# Fitting a nanobody to greasy helices and their acidic neighbors

A surface that mixes oily side chains with charged ones sets a binder two jobs. It has to cover the nonpolar groups closely, and it has to leave each nearby charge with either water or a polar partner. The target here, a bacterial DUF2764 family protein, poses this problem with helices and loops in which leucines and aromatic rings lie beside glutamates.

All structures and binding outcomes here are computed from modelled interfaces, and none is measured.

Target sequence: MDKYIYFAAQLPLLVFDKEPALTINDFLEEGRKWLSDADYALLSAVSINSTEPTGNDPAALREFKLYEKMLRDELVLYRQSLKTRQEHKPRLFAPATLKEGNPLDVEKKLLQLRWYLLSELEFGHYSDIEFLVLYYLKLQILQRLQRFDREKGKEKFLTYTELAYEQD

Starting nanobody: EVQLVESGGRLVRTGGSLRLSCAASGSIRSFRFMGWFRQAPGKEREVVALIFSRSGQTWHADFVKGRFTISRDNAKNTVYLQMNSLKPEDTAVYYCAAYDIGGFRAYWGQGTQVTVSS

Numbering runs sequentially along each chain and follows no antibody scheme.

The nanobody starts out using all three binding loops. In CDR1, R32 forms a salt bridge with target E63. CDR2 lies along target L113, Y116, L117, E120 and F123. In CDR3, Y99 meets target L92, while I101 rests against target E63, L66, Y67 and L117. Each mutant is built on the running best and compared with it.

## 1. Position 104

Changing F to V at position 104 in CDR3 is predicted to stabilize the complex. The phenylalanine has no consistent partner, and valine only grazes target M70.

The larger shifts come elsewhere. Binder F52 gains contact with target L113, and binder W59 and H60 gain hydrogen bonds to target K109, although binder I101 loses its packing against target Y67 and L117. The smaller side chain may let the nanobody settle differently. This mutant becomes the running best.

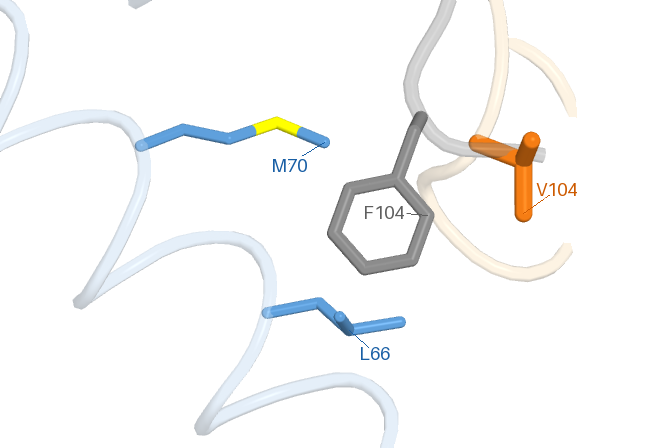
F to V at position 104, with the old side chain in gray, the new one in orange, and target L66 and M70 in blue. Only one of the repeated predictions is pictured each time, with dashes for its possible hydrogen bonds; the text follows the consensus of the predictions, so the two can differ.

## 2. Positions 32 and 52

With R to M at position 32 and F to I at position 52, computed binding goes down sharply. R32 pairs with target E63, while F52 in CDR2 spreads across target L113, Y116, L117 and E120. Methionine has no charge and isoleucine has no broad ring, so either loss could matter. The mutant cannot be placed reliably on the target, leaving its contacts unknown, and it is dropped.

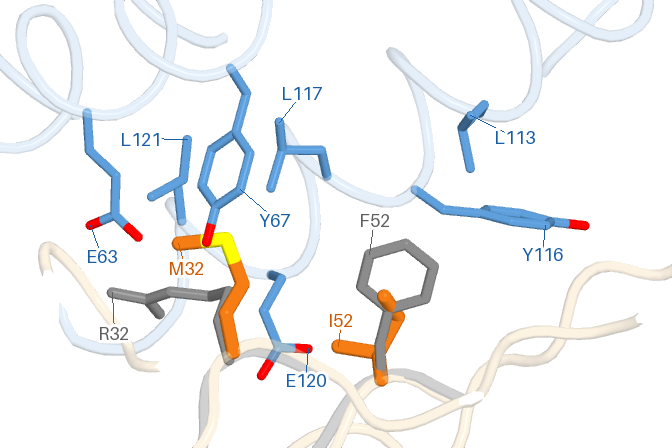
R to M at position 32 and F to I at position 52, overlaid on the earlier pose beside target E63, Y116, L117 and E120.

## 3. Positions 99 to 102

This mutant combines Y to E at position 99, D to G at position 100, I to P at position 101 and G to Y at position 102, and it ranks far lower. In the running best, the backbones of D100 and G102 hydrogen-bond to target Y67 and E63, respectively. Moving a glycine and adding a proline could reshape that part of CDR3, but no dependable structure emerges to confirm it.

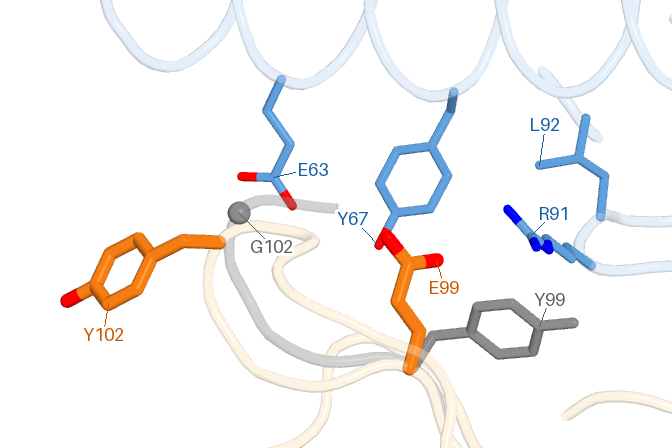
Y to E at position 99 and G to Y at position 102, overlaid on the earlier pose near target E63, Y67, R91 and L92.

## 4. Positions 54, 55, 101 and 103

Together, R to N at position 54, S to R at position 55, I to R at position 101 and G to R at position 103 are predicted to destabilize the complex greatly. R54 lies against target E120 and F123, and the other three residues each brush target E120 or E63. Arginines might seem suited to those acids, but they also need room. The mutant has no clear docking position, so crowding is only a guess.

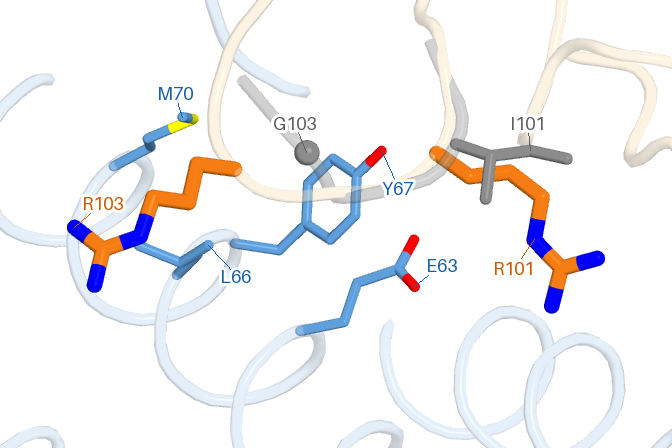
I to R at position 101 and G to R at position 103, overlaid on the earlier pose near target E63, L66, Y67 and M70.

## 5. Positions 52 and 99

Computed binding falls steeply with F to H at position 52 and Y to D at position 99. F52 covers a patch that includes target L113 and L117, and Y99 lightly touches target Y67, R91 and L92. Both replacements are more polar and probably costlier to bury, though their contacts cannot be assigned.

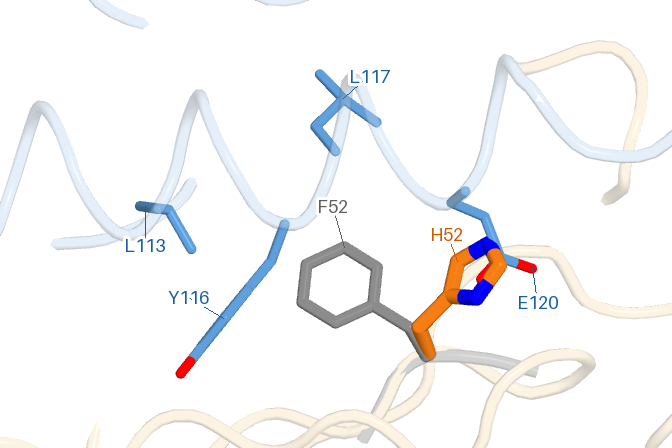
F to H at position 52, overlaid on the earlier pose against target L113, Y116, L117 and E120.

## 6. Positions 32 and 33

Two CDR1 mutations, R to N at position 32 and F to S at position 33, leave the design ranking much lower. Short, neutral asparagine cannot reproduce the salt bridge to target E63, and serine lacks the ring that meets target Y67 and F93. No convincing complex forms in the model, and the two effects cannot be separated.

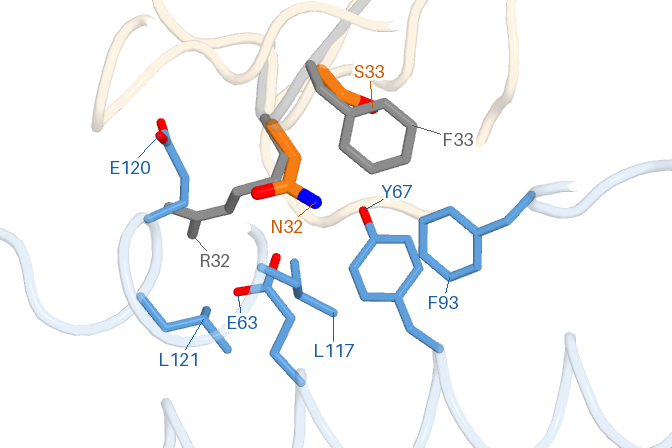
R to N at position 32 and F to S at position 33, overlaid on the earlier pose near target E63, Y67, F93 and E120.

## 7. Positions 31, 53, 54 and 99

With F to V at position 31, S to P at position 53, R to K at position 54 and Y to M at position 99, computed binding goes up. Where tyrosine makes only glancing contact, flexible M99 nestles against target M70 and L92, a good nonpolar match. K54 preserves arginine's contacts with target E120 and F123, P53 still skims that glutamate, and position 31 remains without a steady partner.

Elsewhere, binder S55 gains packing with target S119, and binder I101 with target E63 and L66. Binder F52 loses target L113, and binder W59 loses target K109. M99 is a tempting explanation, but no mutant isolates it. All four mutations carry forward.

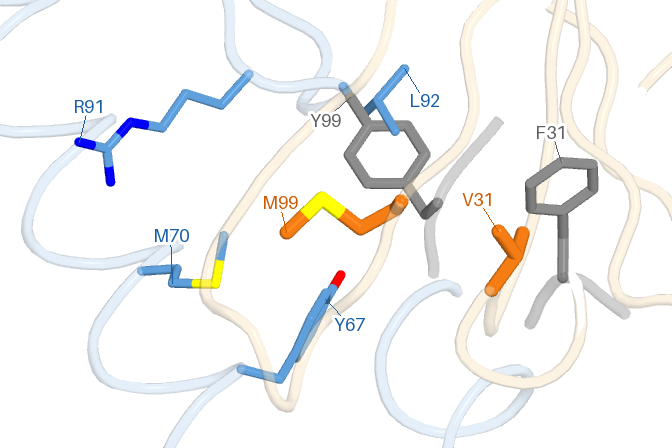
Y to M at position 99 and F to V at position 31, shown with target Y67, M70, R91 and L92.

## 8. Position 101

On its own, I to F at position 101 is predicted to destabilize the complex severely. Isoleucine fits among target E63, L66, Y67 and L117, whereas the mutant finds no reliable fit. Both side chains are hydrophobic, which suggests that the ring's size or shape is the obstacle. I101 stays.

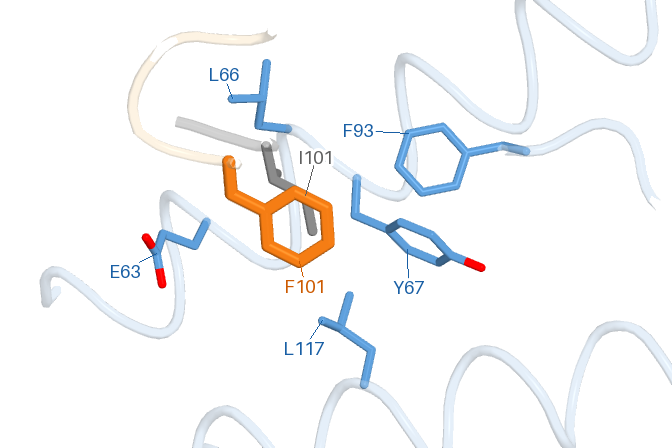
I to F at position 101 among target E63, L66, Y67, F93 and L117.

## 9. Position 102

Changing G to A at position 102 leaves computed binding about the same. Both residues merely brush target E63 and L66. The extra methyl group seems to be tolerated without adding anything, and the running best keeps glycine.

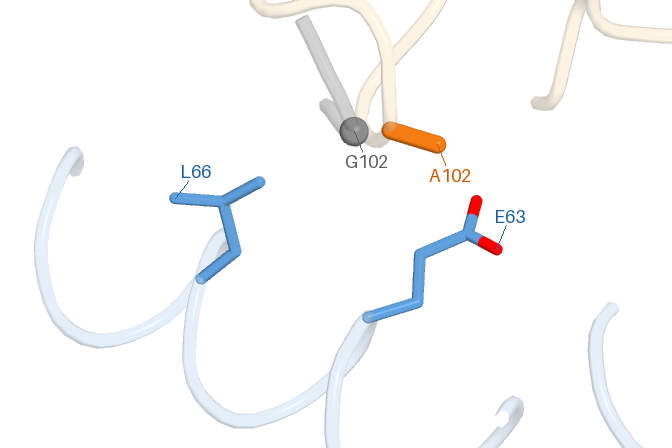
G to A at position 102 beside target E63 and L66.

## 10. Position 55

The mutant with S to T at position 55 ranks far lower. This CDR2 serine sits against target S119 and hydrogen-bonds to target E120 through both backbone and side chain. Threonine keeps the hydroxyl and adds only a methyl group, yet its binding position is uncertain. The contacts do not explain so large a drop.

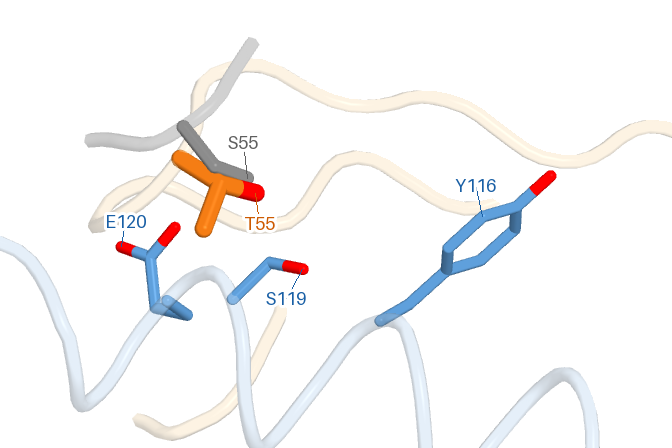
S to T at position 55, overlaid on the earlier pose beside target Y116, S119 and E120.

## 11. Positions 33, 55, 56 and 101

Combining F to R at position 33, S to T at position 55, G to L at position 56 and I to F at position 101 sends computed binding far down. Arginine puts a charge where F33 meets target Y67 and L92, and leucine replaces a glycine with no steady target contact. The other two mutations each fare badly alone. Without a trustworthy structure, no single cause stands out.

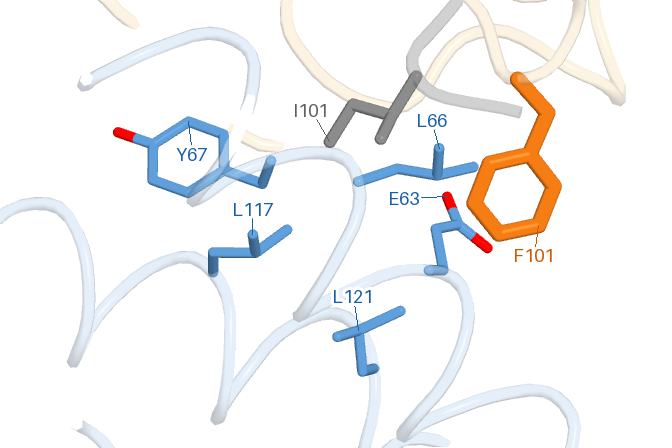
I to F at position 101, overlaid on the earlier pose among target E63, L66, Y67, L117 and L121.

## 12. Positions 33 and 55

Pairing F to M at position 33 with S to T at position 55 is predicted to stabilize the complex. M33 gives up the ring's packing against target Y67 and only grazes target L92. T55 retains serine's contacts with target S119 and E120, and binder W59 gains target T97.

Only M33 separates this design from mutant 10, so methionine makes the difference when threonine is present. Its flexibility may let the loops adjust, although the contacts reveal no clear mechanism. Both mutations join the running best.

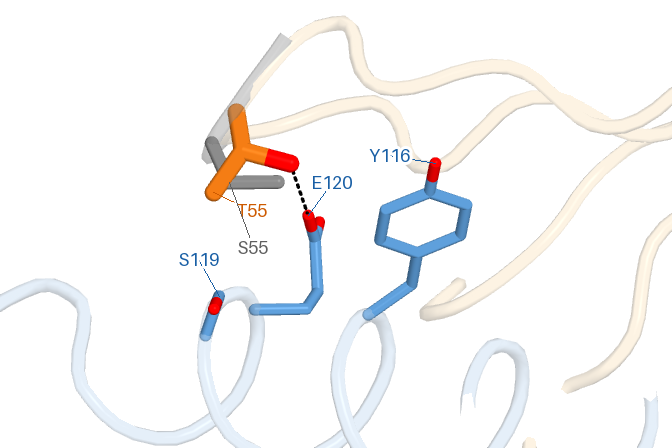
S to T at position 55 beside target Y116, S119 and E120.

## 13. Positions 32, 50, 53 and 102

A mutant carrying R to Y at position 32, L to I at position 50, P to N at position 53 and G to Y at position 102 ranks much lower. It does make new contacts: Y32 meets target L117, I50 and M33 meet target F93, and N53 gains a backbone hydrogen bond with target E120. Y102, for all its size, only skims target E63.

However, the salt bridge to target E63 disappears, and binder I101 loses target L117. These losses plausibly outweigh the gains.

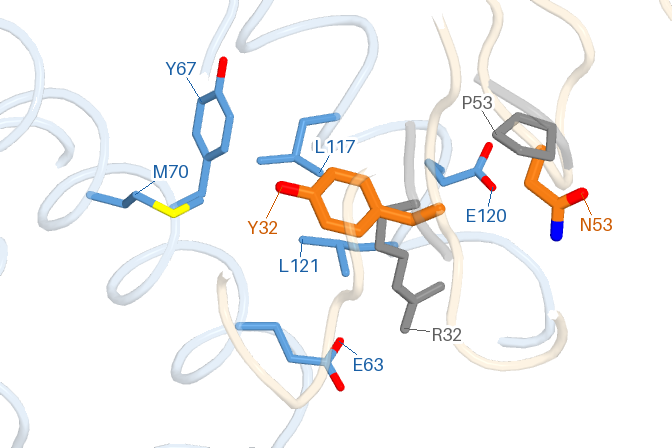
R to Y at position 32 and P to N at position 53 near target E63, Y67, L117, E120 and L121.

## 14. Position 57

Computed binding is essentially unchanged by Q to I at position 57. Either side chain leans on target Y116, so a greasier residue appears to offer no advantage at this spot in CDR2. Glutamine is retained.

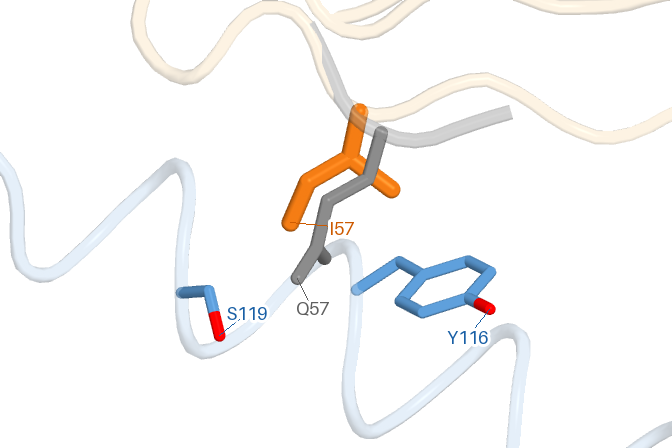
Q to I at position 57 beside target Y116 and S119.

## 15. Position 32

Changing R to W at position 32 is predicted to destabilize the complex strongly. Arginine touches target L121 and pairs with target E63, while the tryptophan mutant has no settled placement. This single mutation points directly at position 32, where lost charge, added bulk or both could be responsible.

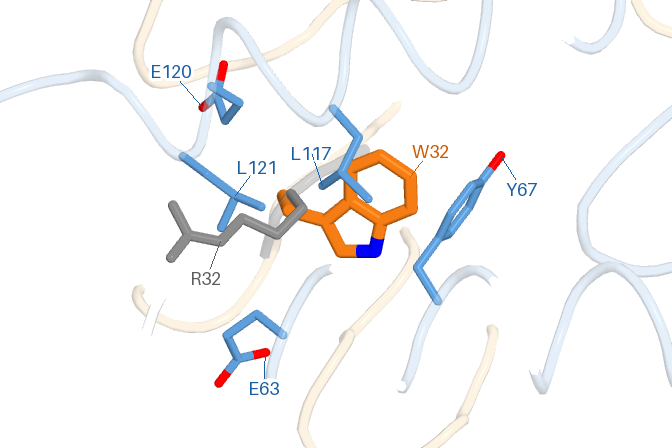
R to W at position 32, overlaid on the earlier pose near target E63, Y67, L117, E120 and L121.

## 16. Positions 54, 55, 58 and 99

With K to Y at position 54, T to Y at position 55, T to I at position 58 and M to A at position 99, the design ranks far lower. Two large rings replace the residues that hydrogen-bond to target E120, and alanine is probably too short to span target M70 and L92. T58 has only slight contact with target Y116 to lose. The new interface cannot be modelled with confidence.

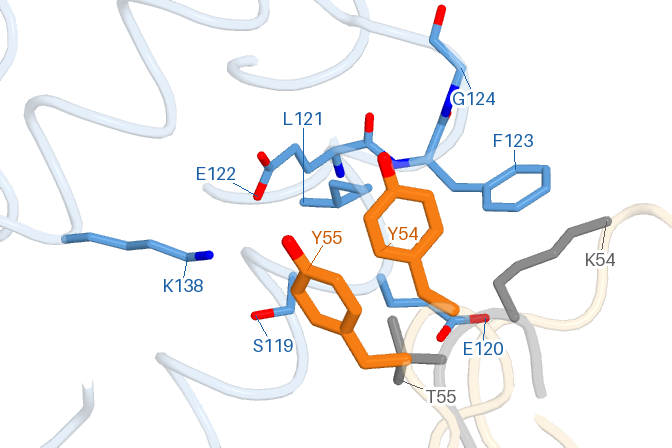
K to Y at position 54 and T to Y at position 55, overlaid on the earlier pose near target S119, E120 and F123.

## 17. Positions 53, 54, 102 and 104

Mutating P to V at position 53, K to E at position 54, G to L at position 102 and V to Q at position 104 lowers computed binding greatly. P53 and G102 touch the target only lightly. E54 may be repelled by target E120, and polar glutamine replaces a valine that now rests on target L66. Both explanations are tentative, since no reliable complex emerges.

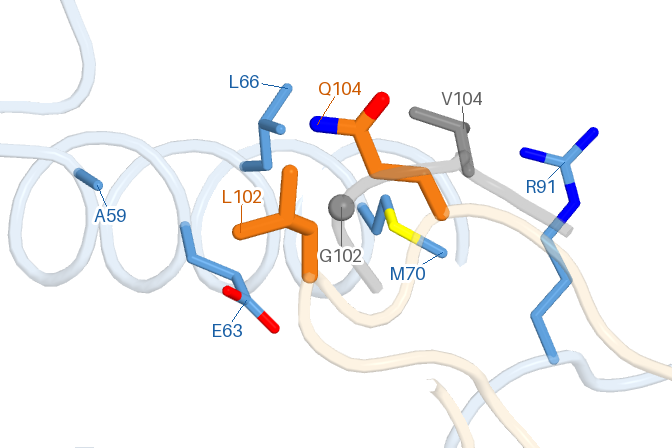
G to L at position 102 and V to Q at position 104, overlaid on the earlier pose near target E63, L66 and M70.

## What this target wants

Mutant 12 is the best design overall and ranks far higher than the starting nanobody. It carries V104 from mutant 1, V31, P53, K54 and M99 from mutant 7, and its own M33 and T55.

Final nanobody: EVQLVESGGRLVRTGGSLRLSCAASGSIRSVRMMGWFRQAPGKEREVVALIFPKTGQTWHADFVKGRFTISRDNAKNTVYLQMNSLKPEDTAVYYCAAMDIGGVRAYWGQGTQVTVSS

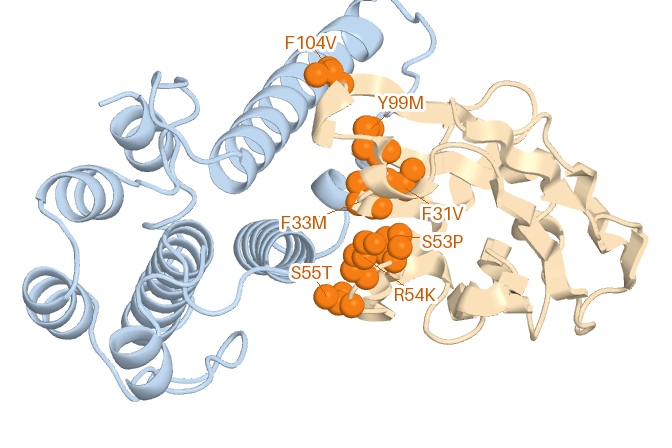
The final complex, with the target in pale blue, the binder in pale orange and the side chains that differ from the start as orange spheres.

At the target's acids, the predictions favor well-placed polar partners. That means arginine at binder position 32 for target E63, and a long basic residue at 54 with a small hydroxyl-bearing one at 55 for target E120. Threonine at 55 is favored only alongside M33 among the designs tried.

On the nonpolar surface, they favor aromatic F52 and W59 over the helix bearing target L113, Y116 and L117. CDR3 does best with aliphatic side chains: M99 against target M70 and L92, I101 among target L66, Y67 and L117, and V104 beside target L66. The framework adds V47 against target F93 and a salt bridge from D62 to target K109, although these two binder residues and W59 are never varied.

Isoleucine at binder position 57 and alanine at 102 are tolerated. The predictions argue against replacing R32 or putting phenylalanine at 101. Less directly, because those mutations come in groups, they also discourage acids at 54 or 99, smaller residues at 52, and bulky side chains at 55 or 102.